Scientist: The target is an acyl carrier protein from Streptomycetaceae.

Target sequence: MTEQQLTAYLVEFIADILDLPPGEVGTDVPLEYLGVDSATALVLVTCLSEYLRREVRPVEVFDHPSVQELAEHLAGPVSEGAGAA

Starting minibinder: HESLLELLEEAKRKLEEVLRSGEGKVPSIEARRRDGSGREFSYKIEIDKDGDRLTFRFEREPDGESYTVYMSPSEIESFIRLLEKVLSR

Here is the predicted structure of the unmutated complex.
Amino acid sequence: MTEQQLTAYLVEFIADILDLPPGEVGTDVPLEYLGVDSATALVLVTCLSEYLRREVRPVEVFDHPSVQELAEHLAGPVSEGAGAA
Amino acid sequence: HESLLELLEEAKRKLEEVLRSGEGKVPSIEARRRDGSGREFSYKIEIDKDGDRLTFRFEREPDGESYTVYMSPSEIESFIRLLEKVLSR
């Protein structure tokens, strides 16, 4: 998936679950600022894993805590924490 | 479970039980998956009542990665509402 597709998914997901207009979901602000707490982040990871059909671990969200950073991370090749056992 | 969303749905039902009963052991919930190399792993959710506080534990096996969230009753209610919203999408 492209960074643009991932950004669109994250904005729509966050807007929907937090009852925000999509245009008010800033992509460059911390997810915590938008209202995404630790429990919400675990739900997001689970939904992302299902959407991407690959594992997304909670640490990936905690280490990349904005829509922009997370989308860049998920769109990139396996740069951190993914892959081999 | 074949879907991670089914895992979340079962977790929601168990959280609702804990709020209603106020006490009791909740069996763990497990979803088996395969990674990109074909190796099997599983996600496991454990919900335990610890006095007047609930512990929600999310684990990945066999690697042992885990995340624990402590929730008051009001936080449990908020989390259930979040899950309802996610599952209704």

All structures and binding outcomes here are computed predictions, not assay results.

Does binding get worse or better with S3E+Y43Q+R89L?

Colleague: Worse, most likely. The binder's Ser3 and Tyr43 originally hydrogen-bond to target Glu50 and Glu55 respectively, while its Arg89 lies against target Phe13 and forms a salt bridge with Asp16. The variant cannot be placed reliably, so its contacts are unknown, and no single replacement can be blamed.

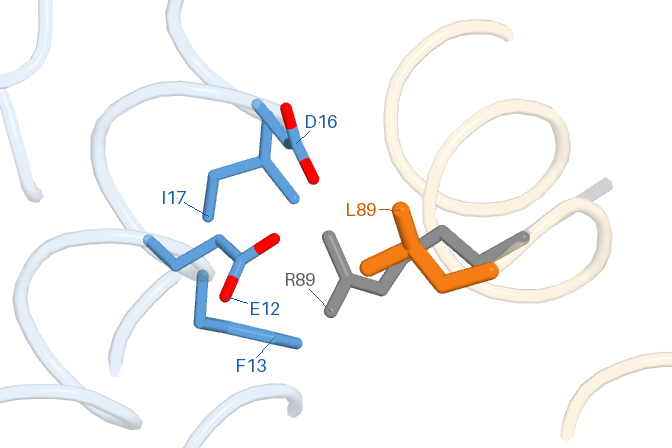
R89L near target Glu12, Phe13, Asp16 and Ile17, with the old side chain gray, the new one orange and target residues blue. Throughout, dashed lines are the polar contacts of just the one model drawn; the text goes by what most predictions agree on, which may be fewer bonds.

Scientist: How does F41M change binding?

Colleague: It leaves predicted binding about as is. On the binder's second strand, methionine rests against target Glu55 as phenylalanine does, so another large, nonpolar side chain seems acceptable. The starting design remains the running best.

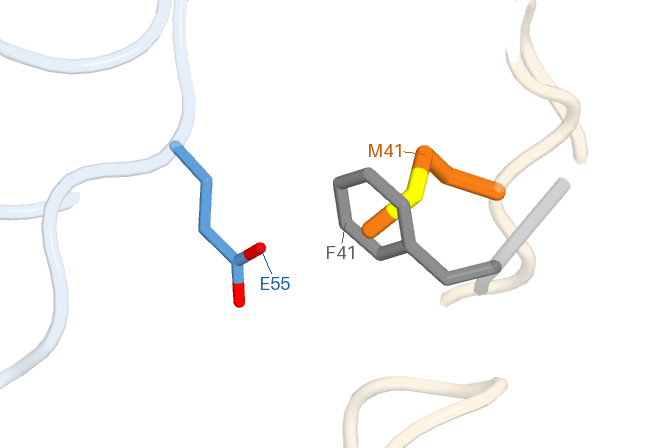
F41M beside target Glu55.

Scientist: Is R60F a stronger binder than the running best, or a weaker one?

Colleague: A far stronger one, as modelled. Arg60, on the binder's third strand, forms a salt bridge with target Glu55 but sits near the positive Arg57. Phenylalanine gives up that bridge and packs against target Arg57 and Pro58, while binder Asp35 and Phe41 gain contact with target Arg54. Trading charge repulsion for nonpolar packing probably explains the gain. R60F is carried forward.

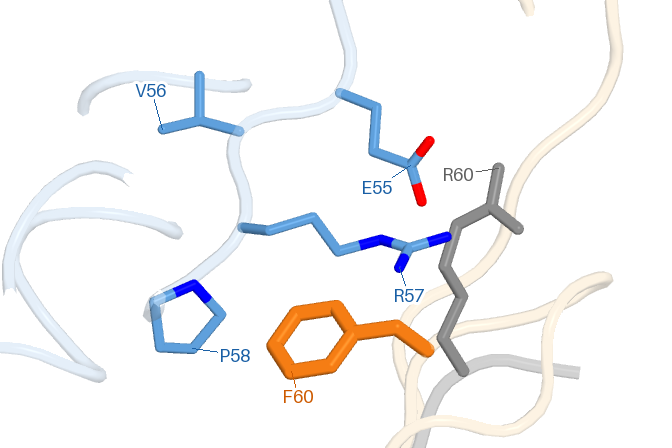
R60F with target Glu55, Val56, Arg57 and Pro58.

Scientist: Is binding worse or better with L8M+D35Q+Y67F?

Colleague: Much worse, most likely. In the binder's first helix, Leu8 sits against target Thr46, whereas methionine only grazes it. On the first strand, Gln35 exchanges contact with target Arg54 for a hydrogen bond to the Glu55 backbone. On the fourth, Phe67 keeps target Pro58 and Phe62 but loses Leu42. Packing seems to loosen in several places, though this step cannot apportion the damage.

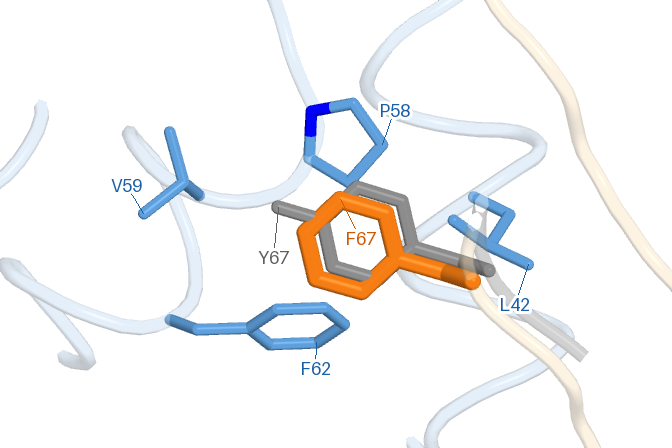
Y67F among target Leu42, Pro58, Val59 and Phe62.

Scientist: What does F56L+E61R do to binding?

Colleague: It boosts predicted binding. Both positions lie on the binder's third strand. Before and after, position 56 has no lasting target contact and position 61 only brushes target Glu55. Binder Glu65 even loses its salt bridge to target Arg57, so the contacts don't explain the gain. Both replacements join the running best.

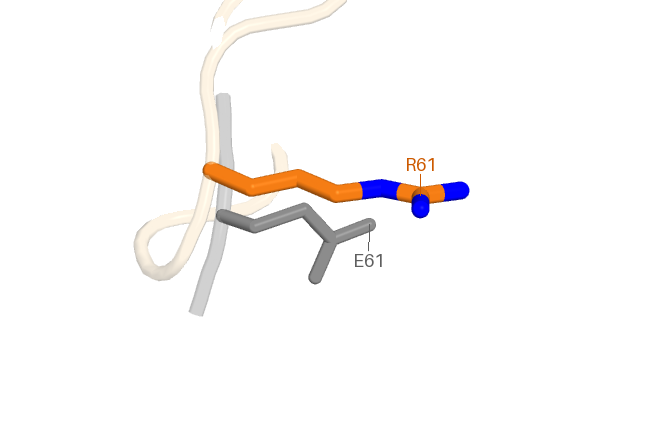
E61R, with no target residue near enough to draw.

Scientist: Does F58W make a stronger binder or a weaker one?

Colleague: Neither; it is predicted to bind about equivalently. Phe58, on the binder's third strand, touches target Leu42, and the larger tryptophan also reaches Val43. There appears to be room for the extra bulk but little reward, and the running best stays unchanged.

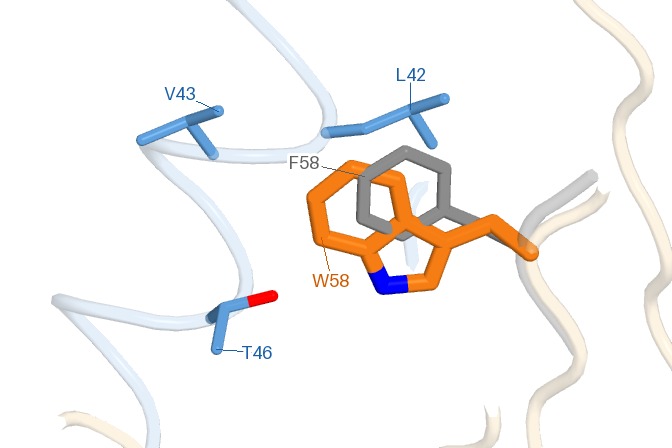
F58W next to target Leu42, Val43 and Thr46.

Scientist: Does binding get worse or better with L5P?

Colleague: Worse, most likely. Leu5, in the binder's first helix, leans on target Glu50, while proline makes no steady contact. Binder Leu4 also loses its backbone hydrogen bond to that glutamate, and Leu8 comes off target Thr46. Proline restricts the backbone and lacks an amide hydrogen, so it may distort this end of the helix.

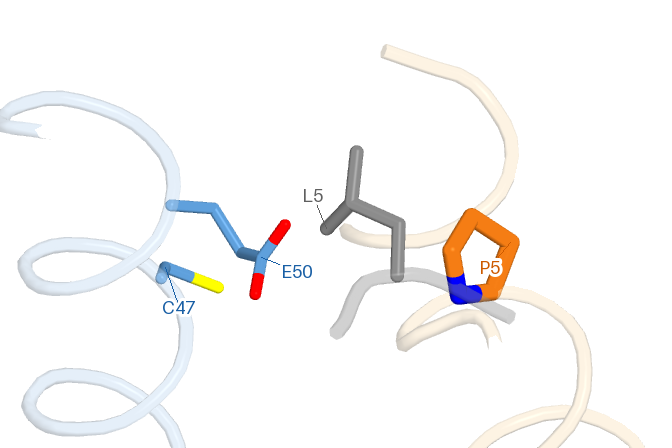
L5P with target Cys47 and Glu50.

Scientist: How does F58W+D63S+Y67Q change binding?

Colleague: It leaves expected binding roughly as is. Binder Trp58 keeps target Leu42 and adds a hydrogen bond to Thr46. In a binder loop, Asp63 has a salt bridge to target Arg57 but lies near the negative Glu55; serine loses the bridge and hydrogen-bonds to that glutamate. Binder Gln67 retains tyrosine's packing partners. Gains and losses may cancel, and the set is not kept.

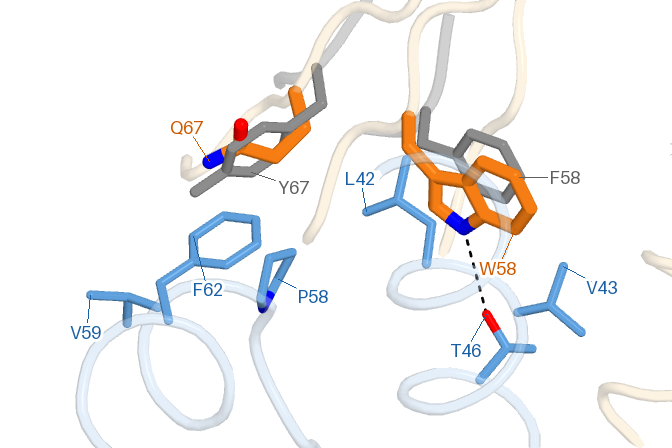
Y67Q and F58W with target Leu42, Val43, Thr46, Pro58, Val59 and Phe62.

Scientist: Which describes S3K+R61H+L82P, a stronger binder or a weaker one?

Colleague: A far weaker one, by prediction, with no dependable bound arrangement. Binder Ser3 and Arg61 hardly reach the target, but Leu82, in the second helix, nestles against target Ile17 and Thr40. Proline could disrupt both that packing and the helix, although this step doesn't isolate it.

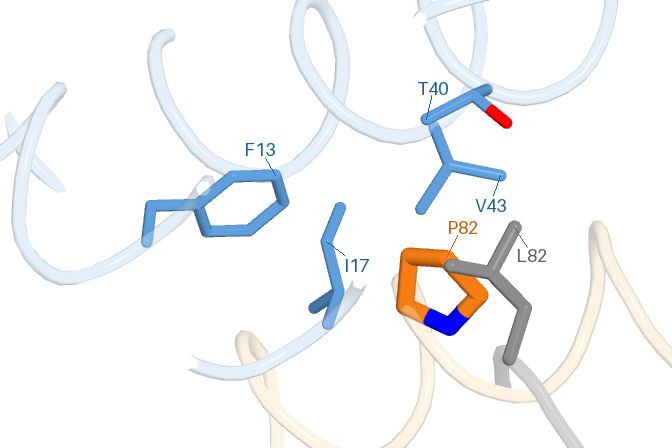
L82P, with the variant overlaid on the earlier design's pose, near target Phe13, Ile17, Thr40 and Val43.

Scientist: Is binding worse or better with L8M alone?

Colleague: Worse, most likely. Methionine still meets target Thr46, but binder Leu83 loses contact with target Val43. Branched leucine may seat the binder's helices better than flexible methionine does. Similar hydrophobicity doesn't guarantee a similar fit.

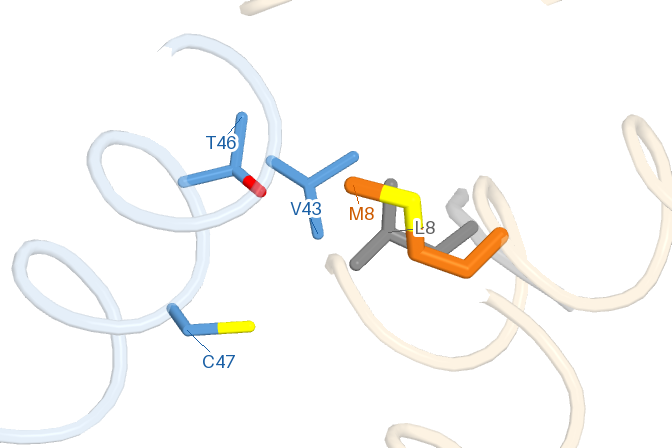
L8M near target Val43, Thr46 and Cys47.

Scientist: Briefly, what does F79A do to binding?

Colleague: It sharply erodes predicted binding. Phe79, in the binder's second helix, covers target Ala39 and Val43, whereas alanine scarcely reaches Ala39. Binder Val69 loses its contact there too. Removing the ring probably leaves a gap over this hydrophobic stretch of target helix.

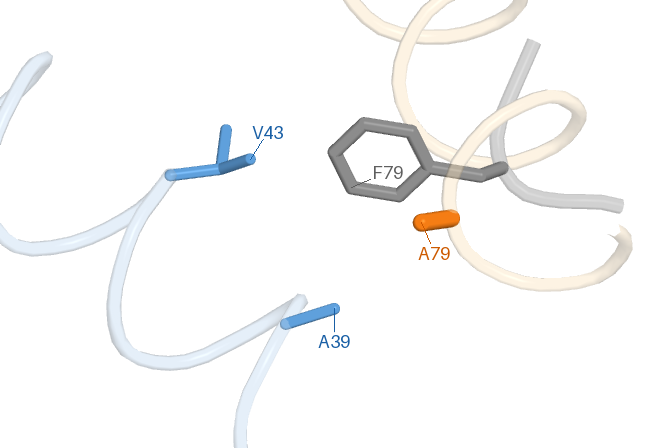
F79A opposite target Ala39 and Val43.

Scientist: Is D35K stronger or weaker than the running best?

Colleague: Weaker, as computed. Binder Asp35 lies against target Arg54, and lysine finds no lasting partner. Binder Phe60 also slips off target Leu42. A positive side chain is plausibly unwelcome beside that arginine, even though the original contact is packing rather than a salt bridge.

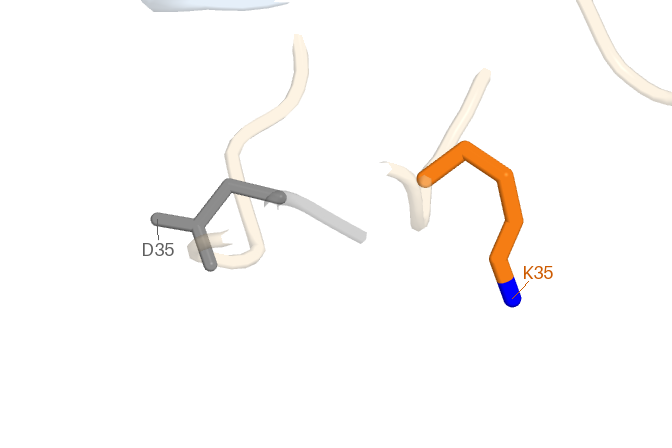
D35K, with the old binder overlaid on the new pose and no target residue near enough to draw.

Scientist: Does binding get worse or better with F41D+Y43H+P62A?

Colleague: Much worse, most likely. Binder Phe41 spans target Arg54 and Glu55, while aspartate keeps only the negatively charged Glu55. On the same strand, binder Tyr43 packs against target Thr46 and Ser49 and hydrogen-bonds to Ser49 and the Val56 backbone; histidine merely skims Thr46 and Ser49. The binder's loop position 62 loses a faint touch on target Glu55. The strand replacements look the likelier causes, but their shares are unknown.

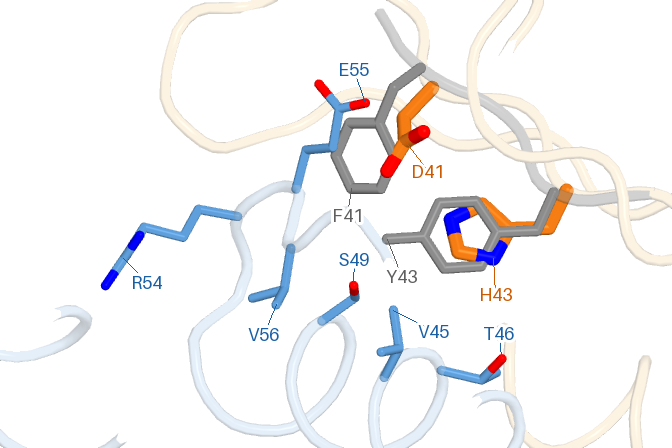
Y43H and F41D with target Val45, Thr46, Ser49, Arg54, Glu55 and Val56.

Scientist: How does F41H change binding?

Colleague: It greatly erodes modelled binding. Histidine gains a hydrogen bond to target Glu55 but loses Arg54, and binder Tyr43 loses its hydrogen bonds to target Ser49 and Val56. Since methionine is tolerated in an earlier design, nonpolar bulk at position 41 seems to matter more than having a ring.

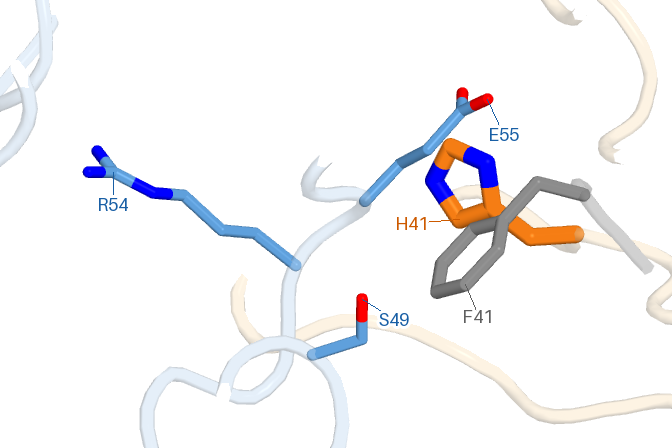
F41H beside target Ser49, Arg54 and Glu55.

Scientist: Does L4Q+F41D+L82N give a stronger binder or a weaker one?

Colleague: A far weaker one is predicted. Leu4, in the binder's first helix, contacts target Thr46, Ser49 and Glu50; glutamine retains only Thr46. Binder Asp41 puts a like charge near target Glu55 in place of the ring's packing. Binder Asn82 keeps target Ile17 but swaps packing on Thr40 for a hydrogen bond. Together, these polar groups seem poor substitutes for hydrophobic ones.

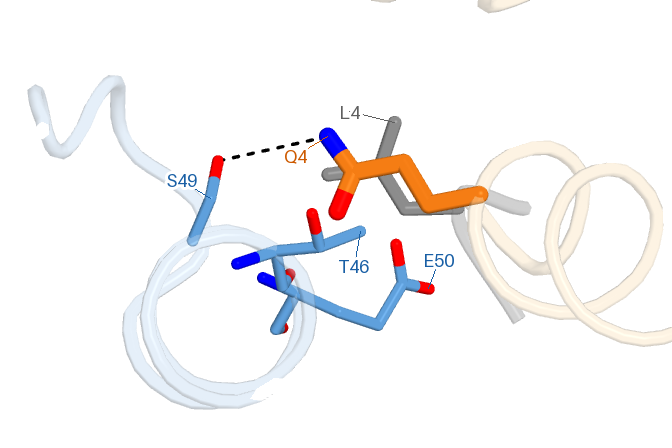
L4Q with target Thr46, Ser49 and Glu50.

Scientist: Is binding worse or better with F58W+Y67Q?

Colleague: Most likely neither. Binder Trp58 adds a hydrogen bond to target Thr46, while binder Gln67 holds target Leu42 and Pro58 but loses Phe62. Position 67 apparently need not be aromatic, at least alongside tryptophan. The running best stands.

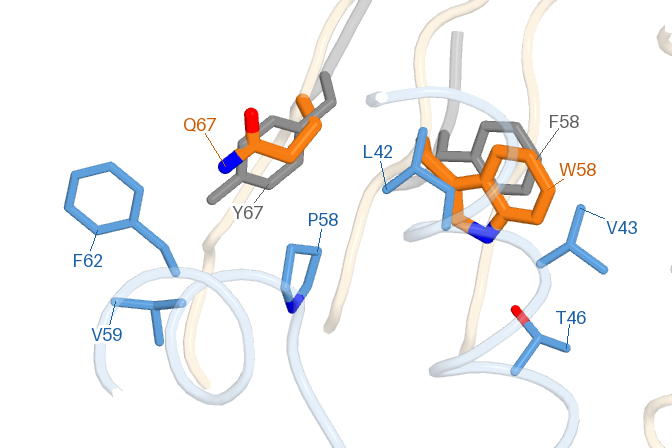
Y67Q and F58W near target Leu42, Val43, Thr46, Pro58, Val59 and Phe62.

Scientist: What does Y43Q+F58W+D63S do to binding?

Colleague: It boosts predicted binding. Binder Gln43 hydrogen-bonds to target Thr46, replacing tyrosine's bonds to Ser49 and Val56. Binder Trp58 covers target Val43 as well as Leu42. Binder Ser63 gives up the salt bridge to target Arg57 but replaces a like-charge encounter with Glu55 by side-chain and backbone hydrogen bonds. F58W is neutral alone, D63S appears in a neutral set and Y43Q in a losing one, so the benefit may depend on the combination. All three are kept.

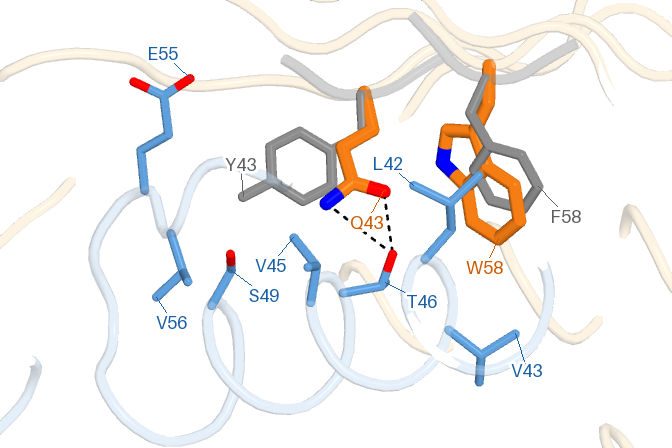
Y43Q and F58W with target Leu42, Val43, Val45, Thr46, Ser49, Glu55 and Val56.

Scientist: Which design is best overall?

Colleague: The one carrying Y43Q+F56L+F58W+R60F+E61R+D63S. It is predicted to bind far better than the start, with a confidently modelled interface.

Its sequence: HESLLELLEEAKRKLEEVLRSGEGKVPSIEARRRDGSGREFSQKIEIDKDGDRLTLRWEFRPSGESYTVYMSPSEIESFIRLLEKVLSR

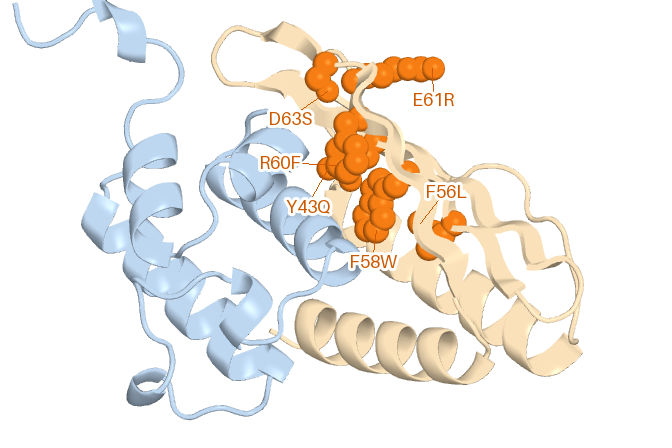
The whole final complex, with the target pale blue, the binder pale orange and side chains that differ from the start as orange spheres.

Scientist: What does this target want from a binder?

Colleague: The predictions favor hydrophobic cover along the target helix from Ala39 to Glu50, supplied by binder leucines 4, 5, 8 and 82, the large ring of Phe79, and either phenylalanine or tryptophan at 58. The clearest single gain is phenylalanine in place of arginine at binder position 60, which ends up against target Leu42, Val45 and Pro58.

Along the target's charged loop from Arg53 to Arg57, they favor nonpolar bulk at binder position 41 and aspartate over lysine at 35. Binder Gln43 and Ser63, together with Trp58, offer uncharged hydrogen-bond partners to target Thr46 and Glu55. Salt bridges persist from binder Arg33, Lys85 and Arg89 to target Glu50, Asp19 and Asp16 respectively, though no step tests them alone.

The predictions argue against prolines in the binder's helices, methionine at 8, a small side chain at 79, polar residues at 41, and like charges beside the target's loop. An added hydrogen bond is no assurance of improvement when it costs hydrophobic packing.